Q: The lysine that carries biotin makes this site distinctive. The target is the biotin carboxyl carrier protein subunit of acetyl-CoA carboxylase, from Klebsiella pneumoniae, and the binder is a nanobody.
Target sequence: MSEVKSKVPGVVDEVKAAVGDKIEKGQPIVILEAMKMKMPVASPEAGVLKSLEVNAGDRVNPGMVLFEIAAE
Starting nanobody: QVQLQESGGGLVQAGGSLRLSCAASGSTDSIYEYGWYRQAPGKLRELVAAITSAGYTFYADSVKGRFTISRDNAKNTVYLQMNSLKAEDTAVYYCNADAYGGGEDYEYWGQGTQVTVSS

A model of the two together, with the target as the first chain:
């Protein structure tokens, strides 16, 4: 189980997957808008998307959990 | 552990091109994302381009259409092709890698390579 957290303050621009989806290593799950640019937040490992903790439009701060991956 | 070594920086005239390289060594199978960042004097370091292990690419708006990130998995090397260079592209460019292993997330940085664009 991997909790994937934001490294930066920003706004969630897009969520690119749904809970239950099969996820590959390096697949972007959330796109953040930070410092006037879009930044991908990719899964560090393959697995299943277990939870999404944010929606498009949400503000996030460093350390906030964005999503969780259950490794296969 | 991962080591990153940048090369390809230098002095170039506006409108010119450079290709930066970042050679990765060590535990490179653990890497799931590479990035190129840049930092000009007196400014914050900013993400320029990123490429994930799944092949997705991302670009800062200021470089879209001019810069291309790519990688050669056989050589564990990431490239940044920089075309139509402008004075505002002058900065130290850093290679960055995010890796995951043993339940831990790791971040690695190169030492940086200077790119100077003269008018």
């Amino acid at each position: 189980m991997s909790e994937v957290k934001s490294k930066v303050p920003g706004v969630v621009d897009e969520v690119k997957a749904a809970v239950g989806d099969k996820i590959e290593k390096g697949q972007p799950i959330v796109i953040l808008e930070a410092m006037k640019m879009k930044m991908p937040v990719a899964s560090p490992e393959a697995g299943v998307l277990k939870s999404l903790e944010v929606n498009a439009g949400d503000r996030v701060n460093p350390g906030m959990v964005l999503f969780e991956i259950a490794a296969e | 552990q991962v080591q990153l070594q940048e090369s390809g920086g230098g002095l170039v005239q506006a409108g010119g091109s450079l290709r930066l390289s970042c050679a990765a060594s060590g535990s490179t199978d653990s890497i799931y994302e590479y990035g190129w960042y840049r930092q000009a004097p007196g400014k914050l370091r900013e993400l320029v381009a990123a490429i994930t292990s799944a092949g997705y690419t991302f670009y800062a708006d200021s470089v879209k259409g001019r810069f291309t990130i790519s990688r050669d998995n056989a050589k564990n090397t990431v490239y940044l092709q920089m075309n139509s260079l402008k004075a505002e592209d002058t900065a130290v460019y850093y290679c960055n890698a995010d890796a995951y292993g043993g339940g831990e997330d790791y971040e690695y940085w190169g030492q940086g390579t200077q790119v100077t664009v003269s008018s």
Where does the nanobody sit, and how is this known?

A: The biotin-carrying lysine is K36 of the target, and the nanobody sits beside it, with framework residue L47 against target M37 and M39. No laboratory measurements stand behind any of this: structures and binding effects alike are computed predictions.

In the starting model, Y56 and F58 in CDR2 touch target P28, and F58 also reaches target I31 and P40. T52 and S53 hydrogen-bond through their side chains to the backbone of target G26 and K25. In CDR3, D98 and E107 form salt bridges with target K7, while Y100 meets target S2, P44 and E45. In CDR1, Y32 lies against target K25, S43 and P44.

Q: Y56 is in CDR2, against target P28. What does the replacement Y56F do?

A: Predicted affinity is essentially unchanged, so the working design keeps Y56. The phenylalanine still covers target P28 and also touches target Q27. Losing the hydroxyl costs little here, probably because the aromatic ring supplies most of the contact.

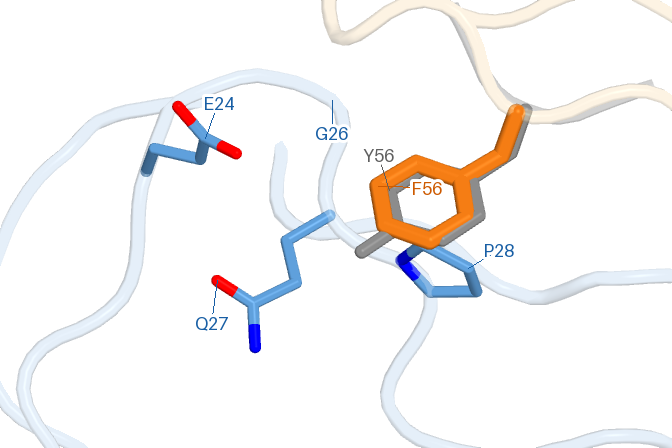
Close-up of Y56F, with the old side chain in gray, the new one in orange and target residues E24, G26, Q27 and P28 in blue. These views use one predicted model apiece and draw its polar contacts as dashes; only those that persist from model to model count as bonds in the text.

Q: D105, in CDR3, has no steady contact with the target. What happens with D105Y?

A: Predicted affinity is higher, and D105Y joins the working design. Y105 lies against target P44, and its side chain hydrogen-bonds to the backbone of target E3. Y100 loses its hydrogen bond to target S2, so that bond is evidently not essential in the model. A likely reason for the gain is that an aromatic ring suits a proline better than a small charged group does.

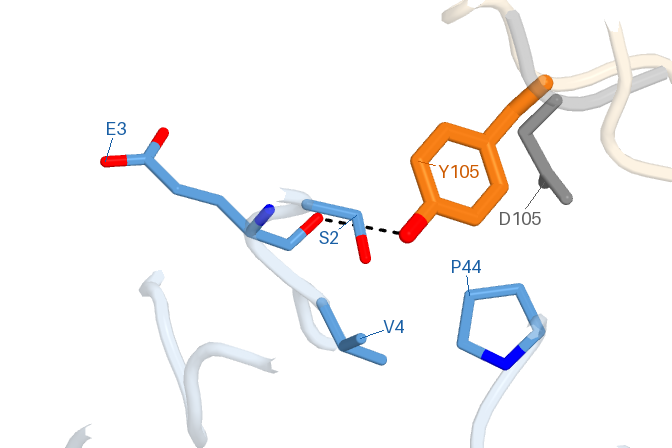
Close-up of D105Y near target residues S2, E3, V4 and P44.

Q: E33 is in CDR1, at the edge of target P40 and A42. How does E33V fare?

A: The modelled interaction gets stronger, and V33 is carried forward. Its own contact stays marginal, now with target A42 alone. The clearer changes are next door: Y32 gains target A42 and S43, and Y56 gains target Q27. Removing a negative charge from beside nonpolar residues may be what helps.

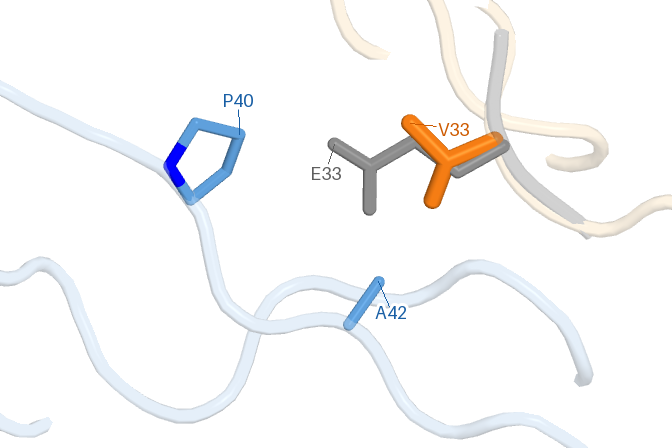
Close-up of E33V beside target residues P40 and A42.

Q: I31, also in CDR1, only grazes target K25. What about I31T?

A: This mutant is far less likely to bind, by the model, and I31 stays. The prediction doesn't settle on a reliable placement for the mutant, so there are no new contacts to read. The slight contact I31 makes beforehand doesn't explain so large a drop.

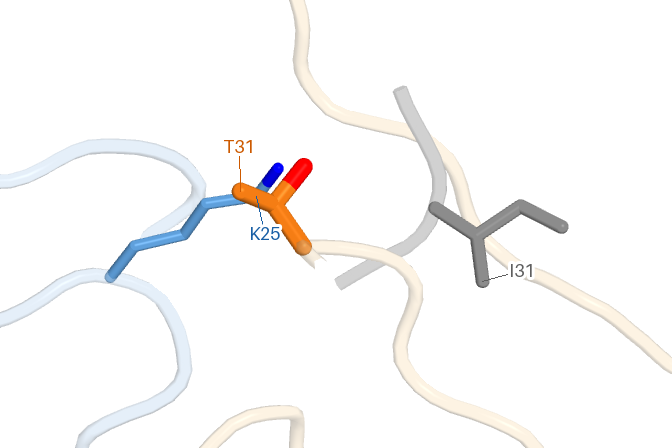
Close-up of I31T laid onto the working design's pose, with target residue K25.

Q: Back to Y56, which now touches target Q27 as well as P28. What does Y56I do?

A: It lowers predicted affinity, and the working design keeps Y56. I56 still reaches target P28 but loses Q27. Isoleucine is nonpolar, yet it has no aromatic ring, and that may be what is missed against the proline.

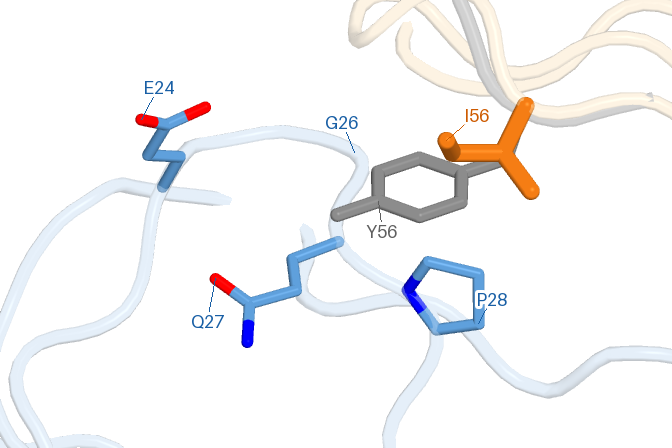
Close-up of Y56I with target residues E24, G26, Q27 and P28.

Q: And an acid at the same position, Y56D?

A: The modelled interaction gets much weaker, so this replacement is dropped too. D56 is still in contact with target P28, but the touch on Q27 is gone. The aspartate is small and charged, which probably makes it a poor partner for a proline.

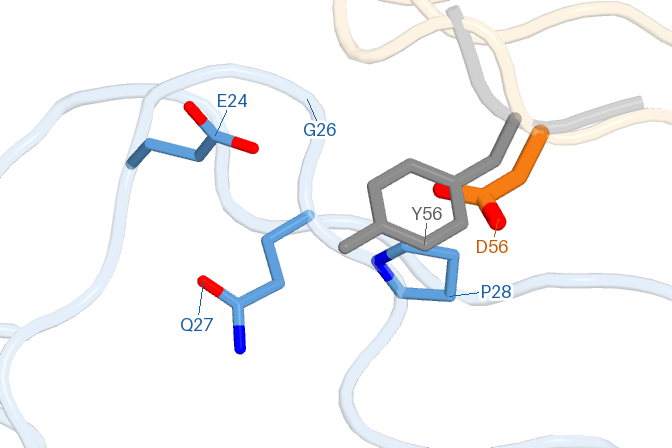
Close-up of Y56D with target residues E24, G26, Q27 and P28.

Q: D98, in CDR3, forms a salt bridge with target K7. What if it becomes tyrosine, D98Y?

A: Predicted affinity is lower, and D98 remains. Y98 still lies against target K7, but the salt bridge is lost, and Y56 also lets go of target Q27. The likely cost is the lost pairing of opposite charges.

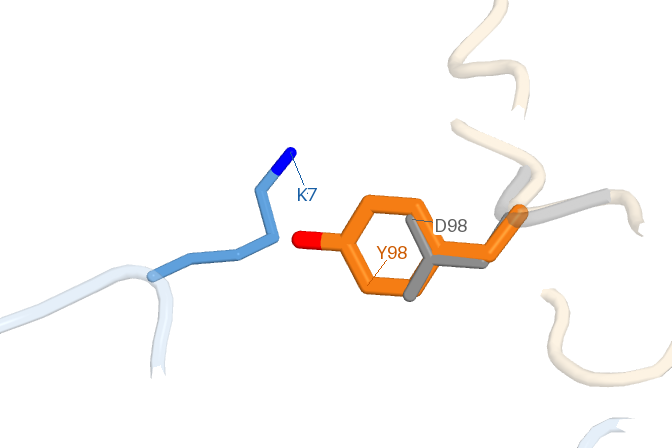
Close-up of D98Y at target residue K7.

Q: Take three replacements together: T52I in CDR2, with Y105F and E107D in CDR3. Beforehand, T52 bonds to the backbone of target G26, Y105 to that of target E3, and E107 pairs with target K7. What is the result?

A: This triple mutant is far less likely to bind, by the model, and none of its replacements is kept. No dependable arrangement emerges, so the contacts can't show which change does the damage. E107D does preserve the negative charge, while T52I and Y105F each remove a hydroxyl that takes part in a hydrogen bond.

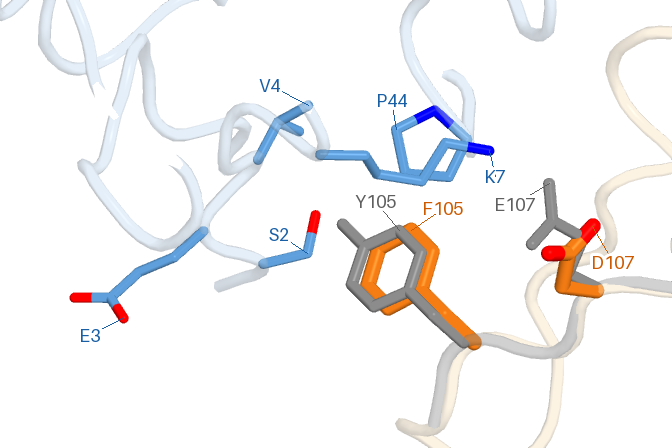
Close-up of Y105F and E107D laid onto the working design's pose, with target residues S2, E3, V4, K7 and P44.

Q: E107 also pairs with target K7. What does E107Y do by itself?

A: Hardly anything: predicted affinity stays about level, and E107 is retained. Y107 gives up the salt bridge but rests against target K7. D98 still offers that lysine a negative charge, which may be why the loss is tolerated.

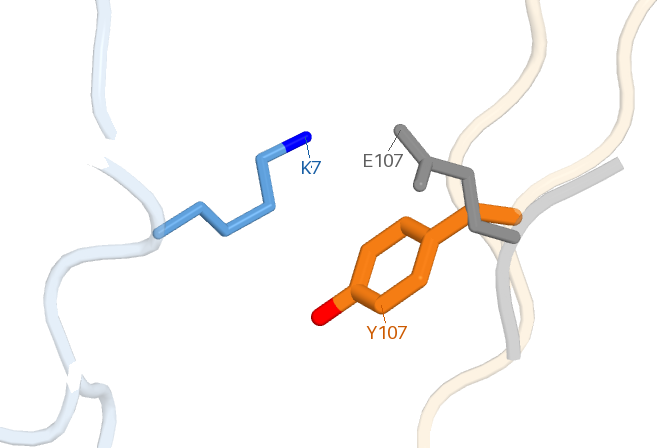
Close-up of E107Y at target residue K7.

Q: T52 touches target G26 and hydrogen-bonds to its backbone. Asparagine is polar too, so what about T52N?

A: Predicted affinity falls steeply, and T52 stays. The mutant has no trustworthy modelled placement, so its contacts can't explain the fall. Asparagine is bulkier than threonine, and a tight fit beside the glycine is one possible reason.

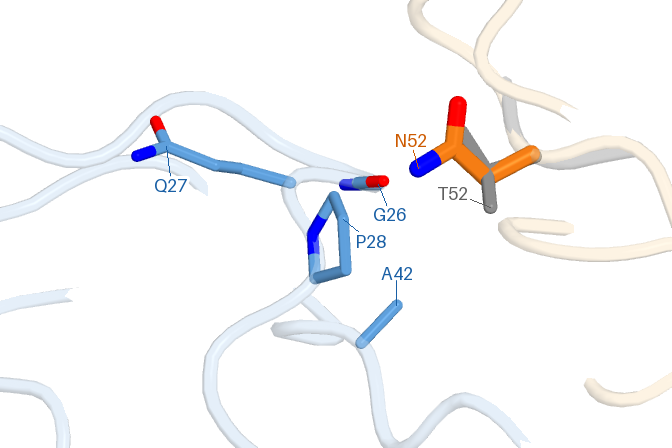
Close-up of T52N laid onto the working design's pose, with target residues G26, Q27, P28 and A42.

Q: A50, at the start of CDR2, only brushes target P40. What does the larger A50L do?

A: The modelled interaction gets stronger, and L50 enters the working design. The leucine makes a proper contact with target P40. Nearby, L47 gains target M35, and the backbone of I31 gains a hydrogen bond to target K25, while Y56 gives up target Q27. The added nonpolar bulk probably suits this greasy patch.

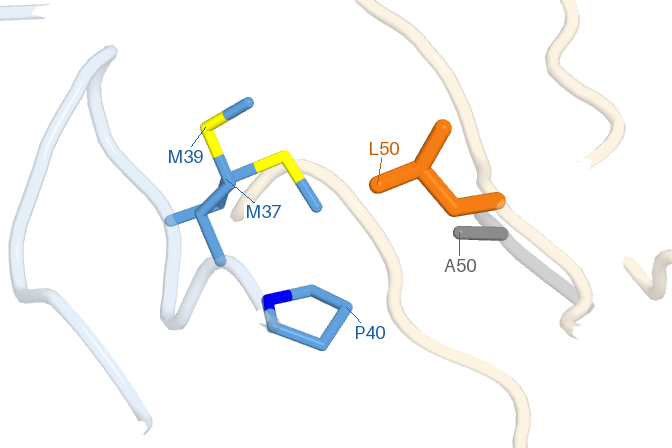
Close-up of A50L with target residues M37, M39 and P40.

Q: Another three arrive together: Y32N in CDR1, S53E in CDR2 and D98N in CDR3. Beforehand, Y32 covers target K25, A42, S43 and P44, S53 bonds to the backbone of target K25, and D98 pairs with target K7. How does this mutant do?

A: It is much less likely to bind, by the model, and the working design is unchanged. Again the modelled placement is too uncertain to interpret. The set removes an aromatic side chain and the charge facing target K7. D98Y, which also removes that charge, lowers predicted affinity by itself, but the shares of these three can't be separated.

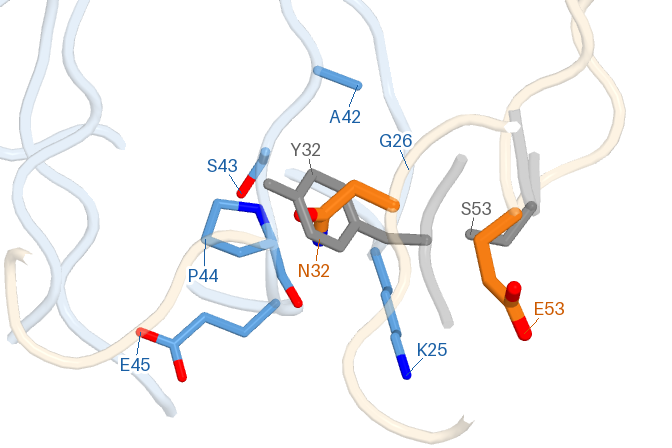
Close-up of Y32N and S53E with target residues K25, G26, A42, S43, P44 and E45.

Q: Y100, in CDR3, lies across target S2, P44 and E45. What follows from Y100T?

A: A large drop in predicted affinity, so Y100 is kept. T100 holds on to target P44 but loses S2 and E45. Two contacts elsewhere go as well: the backbone hydrogen bond from I31 to target K25, and L47 against target M35. Threonine is probably too small to cover what the tyrosine covers.

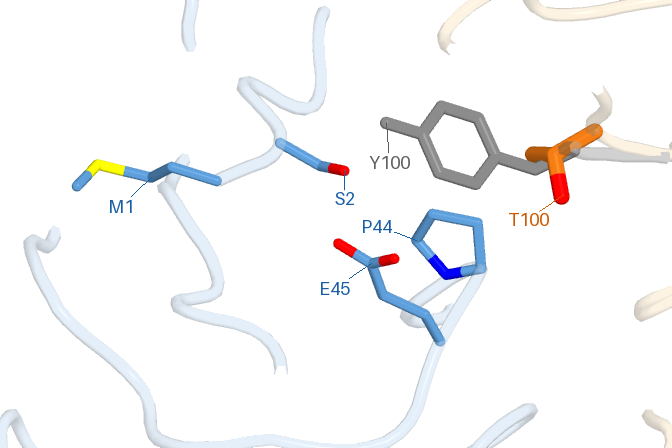
Close-up of Y100T with target residues M1, S2, P44 and E45.

Q: I31 now hydrogen-bonds to target K25 through its backbone. Does I31T behave differently with L50 in place?

A: No, the modelled interaction is again far weaker, and I31 stays. The mutant again lacks a reliable placement. Because the bond comes from the backbone, swapping the side chain doesn't remove it directly, so the contacts leave this result unexplained.

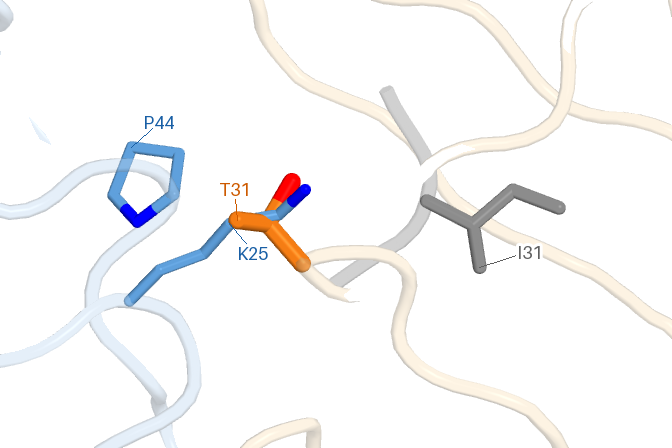
Close-up of I31T laid onto the working design's pose, with target residues K25 and P44.

Q: Next, S30N in CDR1, F58S in CDR2 and Y105F in CDR3, all at once. S30 grazes target K25, F58 covers target P28, I31 and P40, and Y105 touches target P44 and bonds to the backbone of target E3. What is the outcome?

A: Predicted affinity is higher, and all three are carried forward. N30 still only grazes target K25. S58 trades its nonpolar contacts for a side-chain hydrogen bond to the backbone of target K38, and F105 keeps P44 without the bond to E3. Y56 now reaches target I31 and P40, and T52 touches target A42. Y56 may be taking over surface that F58 leaves, but the gain belongs to the set, not to any one replacement.

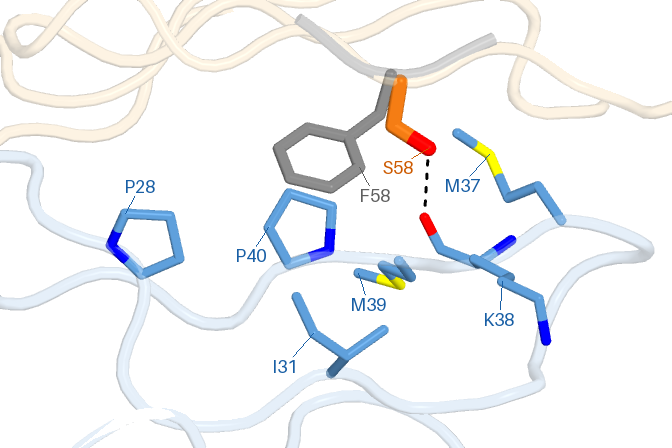
Close-up of F58S with target residues P28, I31, M37, K38, M39 and P40.

Q: Three more in CDR2: L50A, A54S and S58Q. L50 covers target M37 and P40, A54 touches target G26, and S58 bonds to the backbone of target K38. What do they do together?

A: The mutant is far less likely to bind, by the model, and all three are left out. A50 loses target M37, and Q58 touches target K38 and P40 but loses the backbone bond. S54 actually gains a hydrogen bond to the backbone of target G26 and a touch on E24, and F105 gains target E3. Against that, I31 loses its bond to target K25, L47 loses M35 and T52 loses A42. Less nonpolar bulk at 50 may contribute, though the three aren't separated.

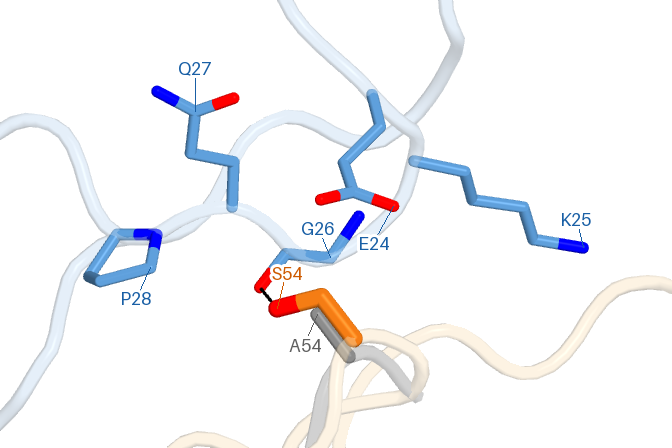
Close-up of A54S with target residues E24, K25, G26, Q27 and P28.

Q: Which design is best overall, then?

A: It is the working design with S30N, E33V, A50L, F58S and D105F relative to the start, and its predicted affinity is far higher than the starting nanobody's.
Final sequence: QVQLQESGGGLVQAGGSLRLSCAASGSTDNIYVYGWYRQAPGKLRELVALITSAGYTSYADSVKGRFTISRDNAKNTVYLQMNSLKAEDTAVYYCNADAYGGGEFYEYWGQGTQVTVSS
Its model also shows a backbone-to-backbone hydrogen bond between framework residue D61 and target K36, the biotin-carrying lysine.

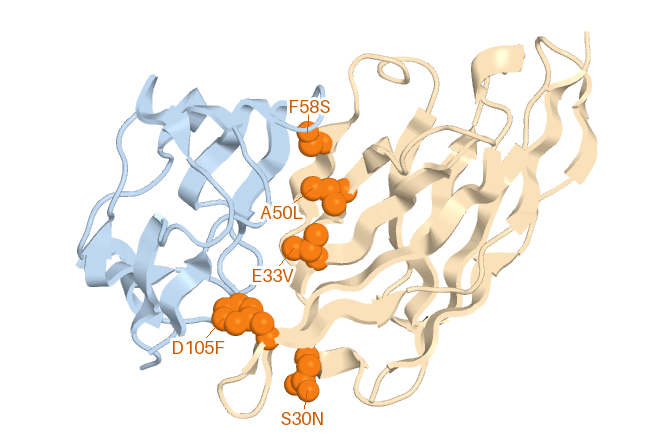
The whole final complex, with the target in pale blue, the nanobody in pale orange and the side chains that differ from the start as orange spheres.

Q: What does this target want from a binder?

A: The predictions favor aromatic side chains where the nanobody meets target prolines. At 56, tyrosine and phenylalanine are about equal, isoleucine is worse and aspartate much worse. Y100 should stay large, since threonine there costs a lot. At 105, tyrosine beats aspartate, and phenylalanine is at least compatible with a gain made alongside other changes.

Near target P40 and A42, they favor nonpolar side chains: valine over glutamate at 33, and leucine over alanine at 50. For target K7, an acid at 98 is worth keeping, whereas 107 tolerates tyrosine.

T52 is best left alone: asparagine fails by itself, and isoleucine appears only in a failed set. I31 also resists change to threonine, for reasons the contacts don't show. Serine at 58 looks promising with its bond to the backbone of target K38, but it is tested only alongside other changes, as are the replacements at 30, 32, 53 and 54.

What to avoid is a charge against the prolines or the nonpolar patch, the loss of the acid at 98, and shrinking the large side chain at 100.